# Mutating a nanobody against an SH2 domain-containing protein

The target is an SH2 domain-containing protein from Spirurina.

Target sequence: MHCRTEWIYPIDENLEKQLRQVAYFCRFAHRNNVISALLEQSEGAFVIRLSESKRKCLALSVRVPFSHNPTGVSHYLIIRNNNGFKLRGSNKYFPSIPMLVTHHSVMPEQLPCRLIFAHWGNRWKCTETNNNYDYPPNDNDDKCSKVGNDNQ

Starting nanobody, numbered sequentially along the chain: QVQLVESGGGLVQPGGSLRLSCAASGFAINSVLMGWYRQAPGKQRELVARFYRGRALWYADSVKGRFTISGDNAKNTVYLQMNSLKPEDTAVYYCNAIDLGSGRGSGPTFYWGQGTQVTVSS

Predicted structure:
Amino acid sequence: MHCRTEWIYPIDENLEKQLRQVAYFCRFAHRNNVISALLEQSEGAFVIRLSESKRKCLALSVRVPFSHNPTGVSHYLIIRNNNGFKLRGSNKYFPSIPMLVTHHSVMPEQLPCRLIFAHWGNRWKCTETNNNYDYPPNDNDDKCSKVGNDNQ
Amino acid sequence: QVQLVESGGGLVQPGGSLRLSCAASGFAINSVLMGWYRQAPGKQRELVARFYRGRALWYADSVKGRFTISGDNAKNTVYLQMNSLKPEDTAVYYCNAIDLGSGRGSGPTFYWGQGTQVTVSS
């Protein structure tokens, strides 16, 4: 059983092009490195990355108020289907990731705070780790879940 | 085993000072999030200060400028220096540690001390 592709896509060429120049996208960020970096930032700072639990899923990691999450960082799945992109649990779709994040910088919706476009000083070192999960797509990893836990 | 042991609580007059200590064992304090919570009678437990890798990350507005969280890696101990104490600071103070996990499907693990009573009364 493959992942429900109508909800979650691998990054394709069009999405890659959208995300190539934005400071908030880091394809191969490890979750704990993202948490450490976000803990140095103001509430609302965020990173978009591949989910470590499912490489075909995107994740939004947000520096949130400690009153919302004692760790200071919360992770949200981004679902892609024929209607576009949405945060899991929302009914609101966006045509692109930049539009999704720009909207949530004004209207937080389900997020505990507005997103902010943080200045990453010496640009956070999103060095590509050698994550050899480039896409030989014959892998039927059926553990992908569009409604999985918050554990990326 | 992981253990957090608080000490330094007591009775103090308004305007006084106390220093709480939280001795940790079973992990290094610079590898986890550390913090202090408090719970006053009839209220929910609230975060007072958060500490990570030698840095104070956050203080509650009610204690800013009066309380300082710090750590000593050699003693594996986190402190809360409480100055200019007020009756509303009366609470049980709990040390907290959060192990963020490996990032491979396990979520964070929370550890709590037994608490130490702070009473500010004239």

Every structure and outcome here reflects a computed prediction of the interface, not a laboratory measurement.

## Design 1: G103Y

G103, in the binder's CDR3, only grazes target R31 and E52. One would expect the G103Y variant to bind about as tightly as the starting design, which remains the running best. The pose shifts and the tyrosine rests against target H30 and D134, apparently with no net benefit.

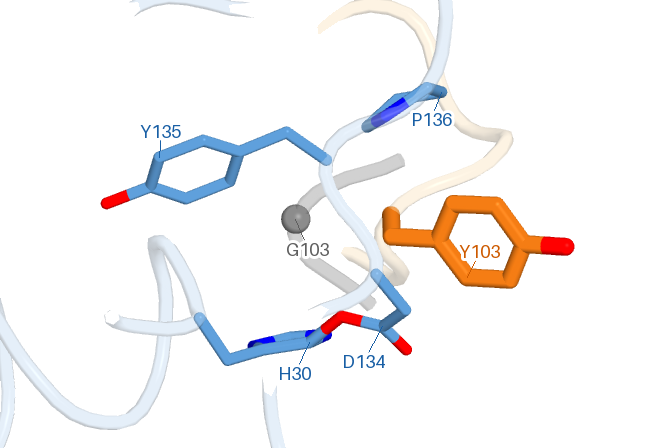
G103Y near target H30 and D134, with the old binder laid onto the new pose, the old side chain gray, the new one orange and target residues blue. In every panel, a dashed line is a polar contact in that particular model; the discussion ignores those that don't recur across predictions.

## Design 2: R55Y

R55, in the binder's CDR2, makes marginal contact with target E40. The R55Y variant is predicted to be far less able to bind, and is set aside. It cannot be placed reliably on the target, but losing a positive charge near the acidic E40 is a plausible cause.

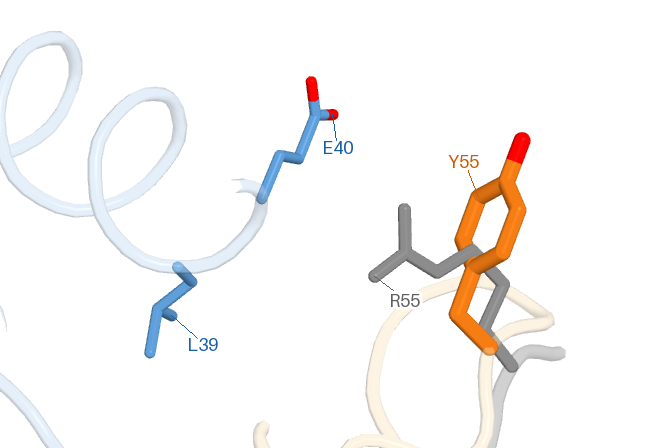
R55Y with target L39 and E40.

## Design 3: R53Y, I98L and R104V

Binder R53 in CDR2 brushes target S36. In CDR3, I98 lies against target P70, while R104 has no steady partner. Placed together in the running best, R53Y, I98L and R104V sharply reduce predicted binding and are dropped. No dependable pose emerges. The design removes two positive charges and reshapes a hydrophobic contact, so no single mutation can be blamed.

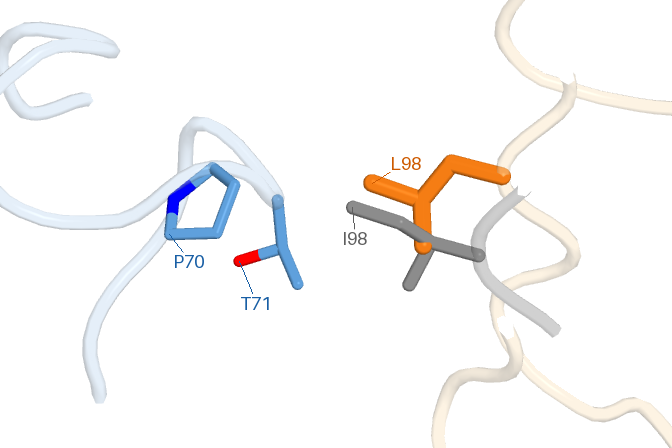
I98L with target P70 and T71.

## Design 4: I98Q

Binder I98, the CDR3 residue against target P70, now changes alone. One would expect the I98Q variant to bind more weakly than the running best, so isoleucine stays. The variant's pose is uncertain, but a polar amide probably suits the nonpolar proline ring less well than a hydrocarbon side chain does.

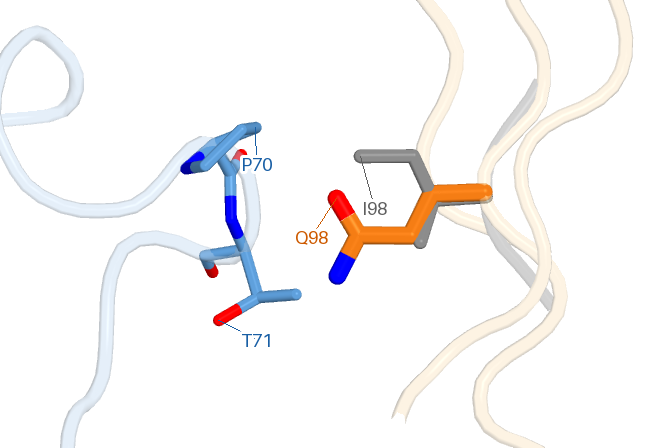
I98Q with target P70 and T71, the variant laid onto the earlier design's pose.

## Design 5: Y52R

Y52, in the binder's CDR2, hydrogen bonds to target S36 and lies against both S36 and L39. The Y52R variant is predicted to be about as able to bind, and the running best stands. Arginine keeps the hydrogen bond and the L39 contact, although binder L57 loses touch with L39. A long side chain with a polar tip seems able to do much of the ring's work.

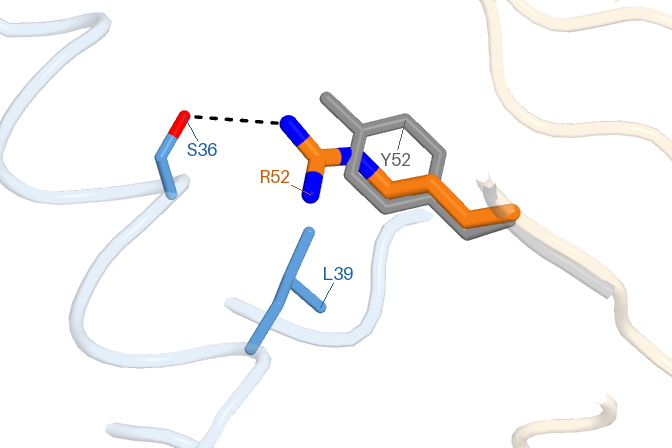
Y52R with target S36 and L39.

## Design 6: G101Q

Binder G101, in CDR3, hydrogen bonds through its backbone to target N32. G101Q, when placed in the running best, leaves predicted binding about where it was and is not kept. The glutamine hydrogen bonds to N32 and rests against it, while binder R55 gains a hydrogen bond to the backbone of target E40. The cost of ordering a flexible side chain may offset these gains.

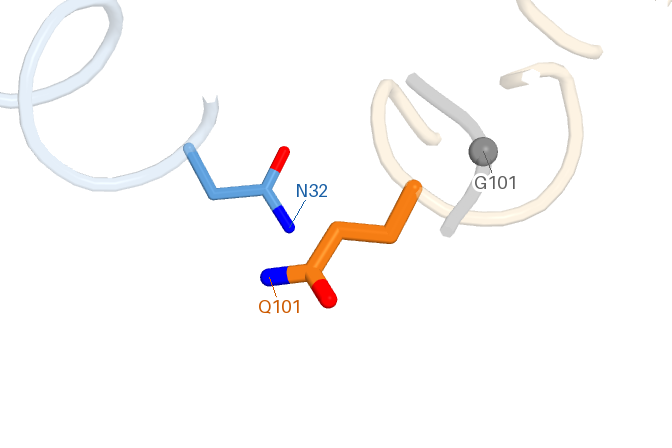
G101Q with target N32.

## Design 7: L33Y, L100F and G103R

Binder L33 in CDR1 contacts target T71. In CDR3, L100 contacts target I35 and T71, and G103 skims target R31 and E52. One would expect the variant with L33Y, L100F and G103R to bind far more weakly than the running best, which is retained. Without a trustworthy pose, the cause is unclear. Two larger rings near T71 might crowd each other, or the new arginine might be repelled by target R31.

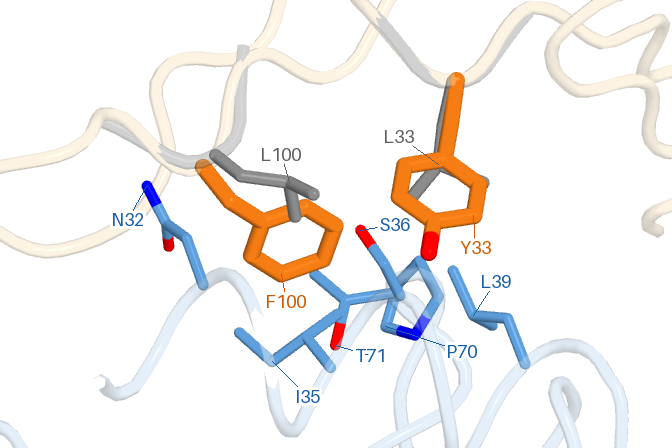
L100F and L33Y near target I35, L39, P70 and T71, the variant laid onto the earlier design's pose.

## Design 8: P108F

P108, in the binder's CDR3, sits against target T71. The P108F mutation is predicted to leave the binder less able to bind, and is discarded. Phenylalanine still touches T71, and binder R55 gains a salt bridge with target E40, so the contacts do not explain the decline.

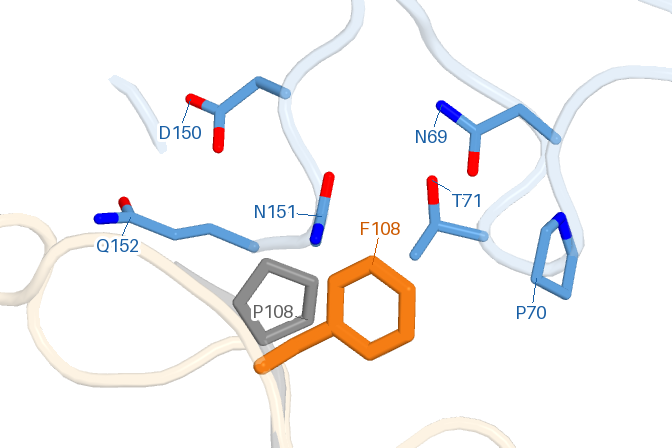
P108F near target N69, P70 and T71.

## Design 9: R55L

Binder R55, in light contact with target E40, becomes leucine. R55L shifts predicted binding very unfavorably, so arginine stays. This variant has no well-defined pose. Both an aromatic and an aliphatic replacement now fare badly, supporting the inference that this CDR2 position needs its positive charge.

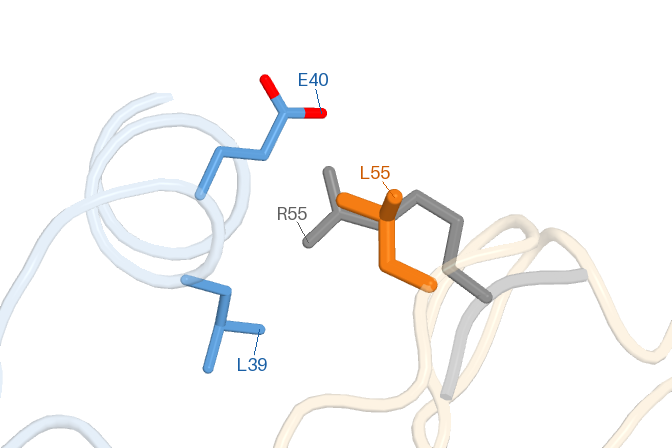
R55L with target L39 and E40.

## Design 10: L100F

Binder L100, which touches target I35 and T71 from CDR3, is mutated by itself. One would expect the L100F variant to bind more tightly, and it becomes the running best.

In a shifted pose, the ring keeps both contacts and also reaches target L39. Binder F110 gains contact with target T71, while binder I98 leaves target P70. The larger side chain likely covers more of the hydrophobic patch formed by I35 and L39, one helical turn apart. The loss in design 7 therefore seems to stem from its other mutations or from the combination.

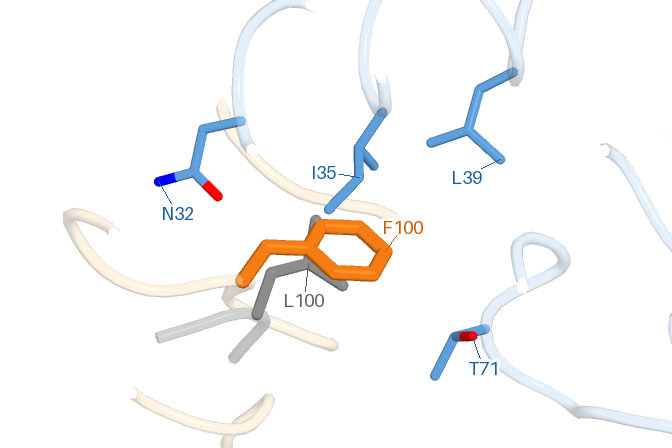
L100F with target N32, I35, L39 and T71.

## Design 11: R50V, W58I and G105L

In the binder's CDR2, R50 and W58 both lie against target F66, and R50 also hydrogen bonds to the backbone of target P70. G105 in CDR3 grazes target R31. The variant with R50V, W58I and G105L is predicted to be much less able to bind, and is dropped.

V50 and I58 still touch F66, but the hydrogen bond is gone and L105 finds no steady partner. The pose moves, bringing binder L33 onto F66 and binder I98 onto P70 while parting binder F110 from target T71. The lost bond and the smaller side chains around F66 are plausible causes that this design cannot separate.

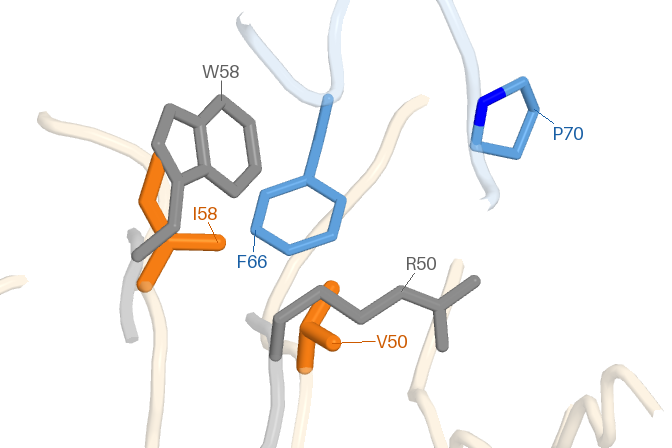
R50V and W58I with target F66 and P70.

## Design 12: G101E

Binder G101 still offers its backbone hydrogen bond to target N32. G101E, when placed in the running best, greatly weakens predicted binding, so glycine stays. Glutamate also hydrogen bonds to N32, and binder R55 gains a salt bridge with target E40, but binder F110 loses target T71. These changes hardly explain so large a drop. Because the similarly sized glutamine is tolerated, albeit in the starting design, the negative charge is a likelier cause than bulk.

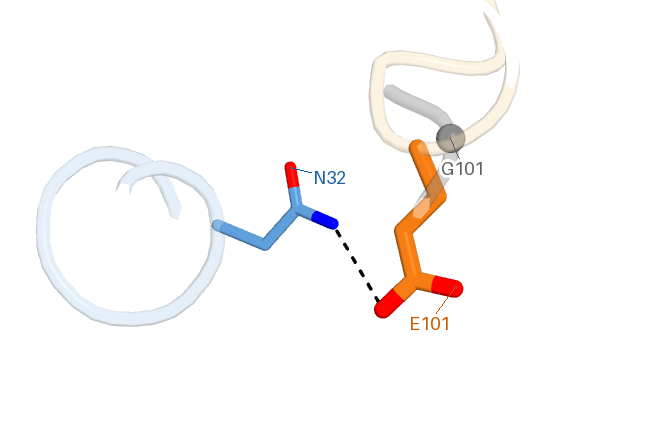
G101E with target N32.

## Design 13: L57M, S102R and P108E

Binder L57 in CDR2 rests on target F66. In CDR3, S102 brushes target N32 and P108 contacts target T71. One would expect the variant with L57M, S102R and P108E to bind more tightly, and all three pass into the running best.

M57 stays on F66, R102 has no steady contact, and E108 forms a salt bridge with target R31. As the pose shifts, binder R55 pairs with target E40, and binder L47 and W58 reach target P70 and S67, respectively. Binder Y52, F100 and F110 give up packing against target S36, T71 and P70, in that order. Charge pairs at both ends of the target's R31 to E40 stretch may anchor the binder, which an uncharged F108 could not help do, but no mutation here is tested alone.

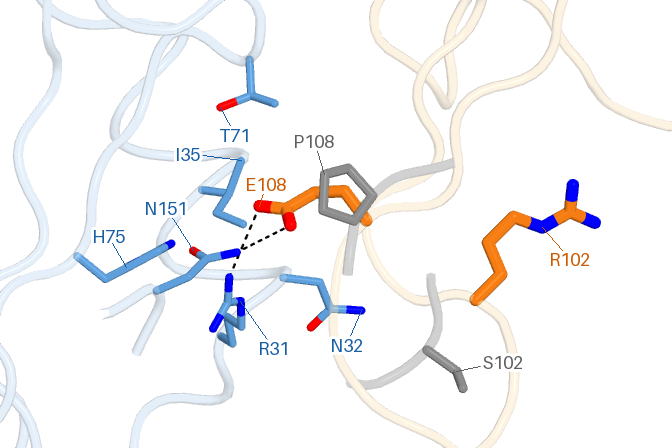
P108E and S102R near target R31, N32, I35 and T71.

## Design 14: N30S

N30, in the binder's CDR1, has no lasting contact with the target. The N30S variant is predicted to be about as able to bind, and the running best is unchanged. Serine makes no steady contact either, which probably accounts for the neutral result.

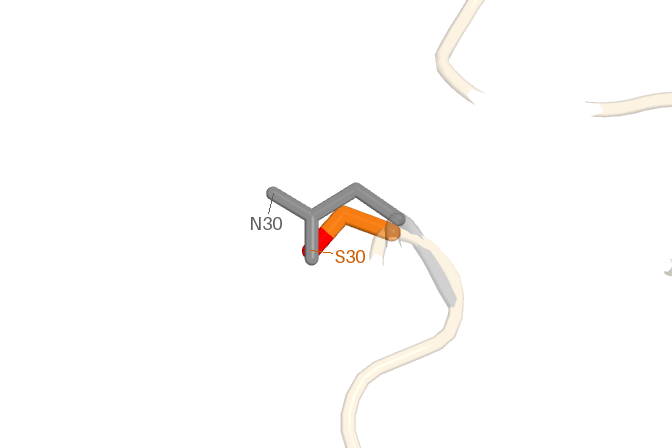
N30S, with no target residue close enough to be drawn.

## Design 15: I98F

In the current pose, binder I98 in CDR3 lies against target T71. I98F favorably shifts predicted binding and joins the running best. The ring keeps the T71 contact, and binder F100 gains one with target S36. A larger nonpolar side chain may fill this space better and settle the loop, in keeping with the poor showing of polar glutamine here.

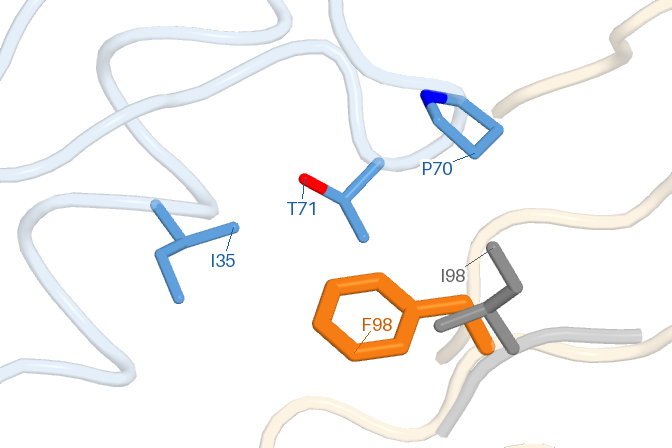
I98F with target I35, P70 and T71.

## Design 16: W58Y, F100E and G103S

Binder W58 in CDR2 touches target F66 and S67. In CDR3, F100 spans target N32, I35, S36 and L39, and G103 skims N32. One would expect the variant with W58Y, F100E and G103S to bind far more weakly, and none of the three is kept.

Y58 retains only F66, E100 retains only N32 and I35, and S103 has no steady partner. Binder Y52 also loses its hydrogen bond to target S36. Putting a charge against the helix's hydrophobic patch is a likely cause, though the other mutations may contribute.

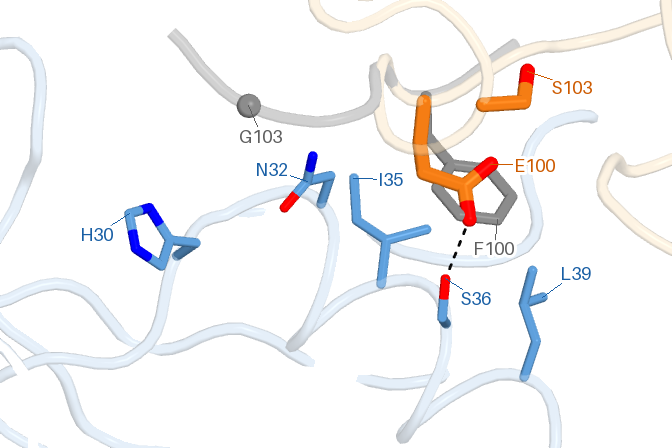
F100E and G103S near target N32, I35, S36 and L39.

## The final design and what the target favors

The best overall is design 15, which carries L57M, I98F, F100 in place of L100, S102R and P108E. It has a confidently modelled interface and is predicted to bind far better than the starting nanobody.

Final sequence: QVQLVESGGGLVQPGGSLRLSCAASGFAINSVLMGWYRQAPGKQRELVARFYRGRAMWYADSVKGRFTISGDNAKNTVYLQMNSLKPEDTAVYYCNAFDFGRGRGSGETFYWGQGTQVTVSS

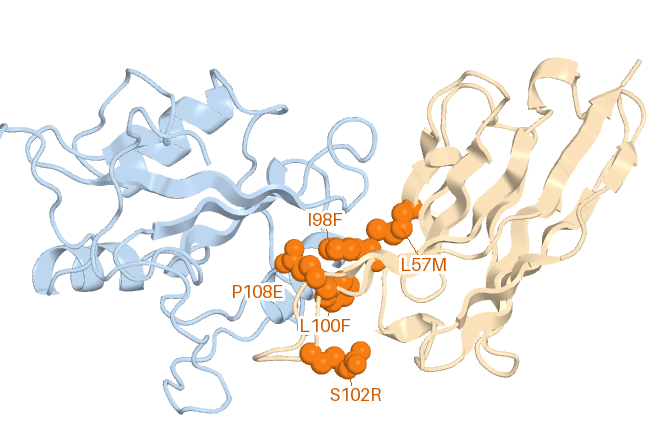
The whole final complex, with the target pale blue, the binder pale orange and side chains that differ from the start as orange spheres.

The predictions favor a binder that grips both the target's helical stretch from R31 to E40 and its loop from F66 to T71. On the helix, they favor a large hydrophobic ring at binder position 100, covering target I35 and L39, and a long hydrogen-bonding side chain, tyrosine or arginine, at binder position 52 for target S36. Complementary charges flank this patch: binder R53 and R55 pair with target E40, and binder E108, tested only in combination, pairs with target R31.

On the loop, the favored design surrounds target F66 with binder L33, R50, M57 and W58, and target T71 with binder L33, F98 and F110. Phenylalanine is preferred to isoleucine at position 98. Binder L47 rests on target P70, whose backbone accepts a hydrogen bond from binder R50.

The single mutations tried at binder positions 30 and 103 offer little. The predictions argue against trading R55 for an uncharged, hydrophobic residue, and against glutamine at 98, glutamate at 101 and phenylalanine at 108. On the weaker evidence of combined mutations, they also discourage shrinking the side chains around target F66 or placing a negative charge at binder position 100.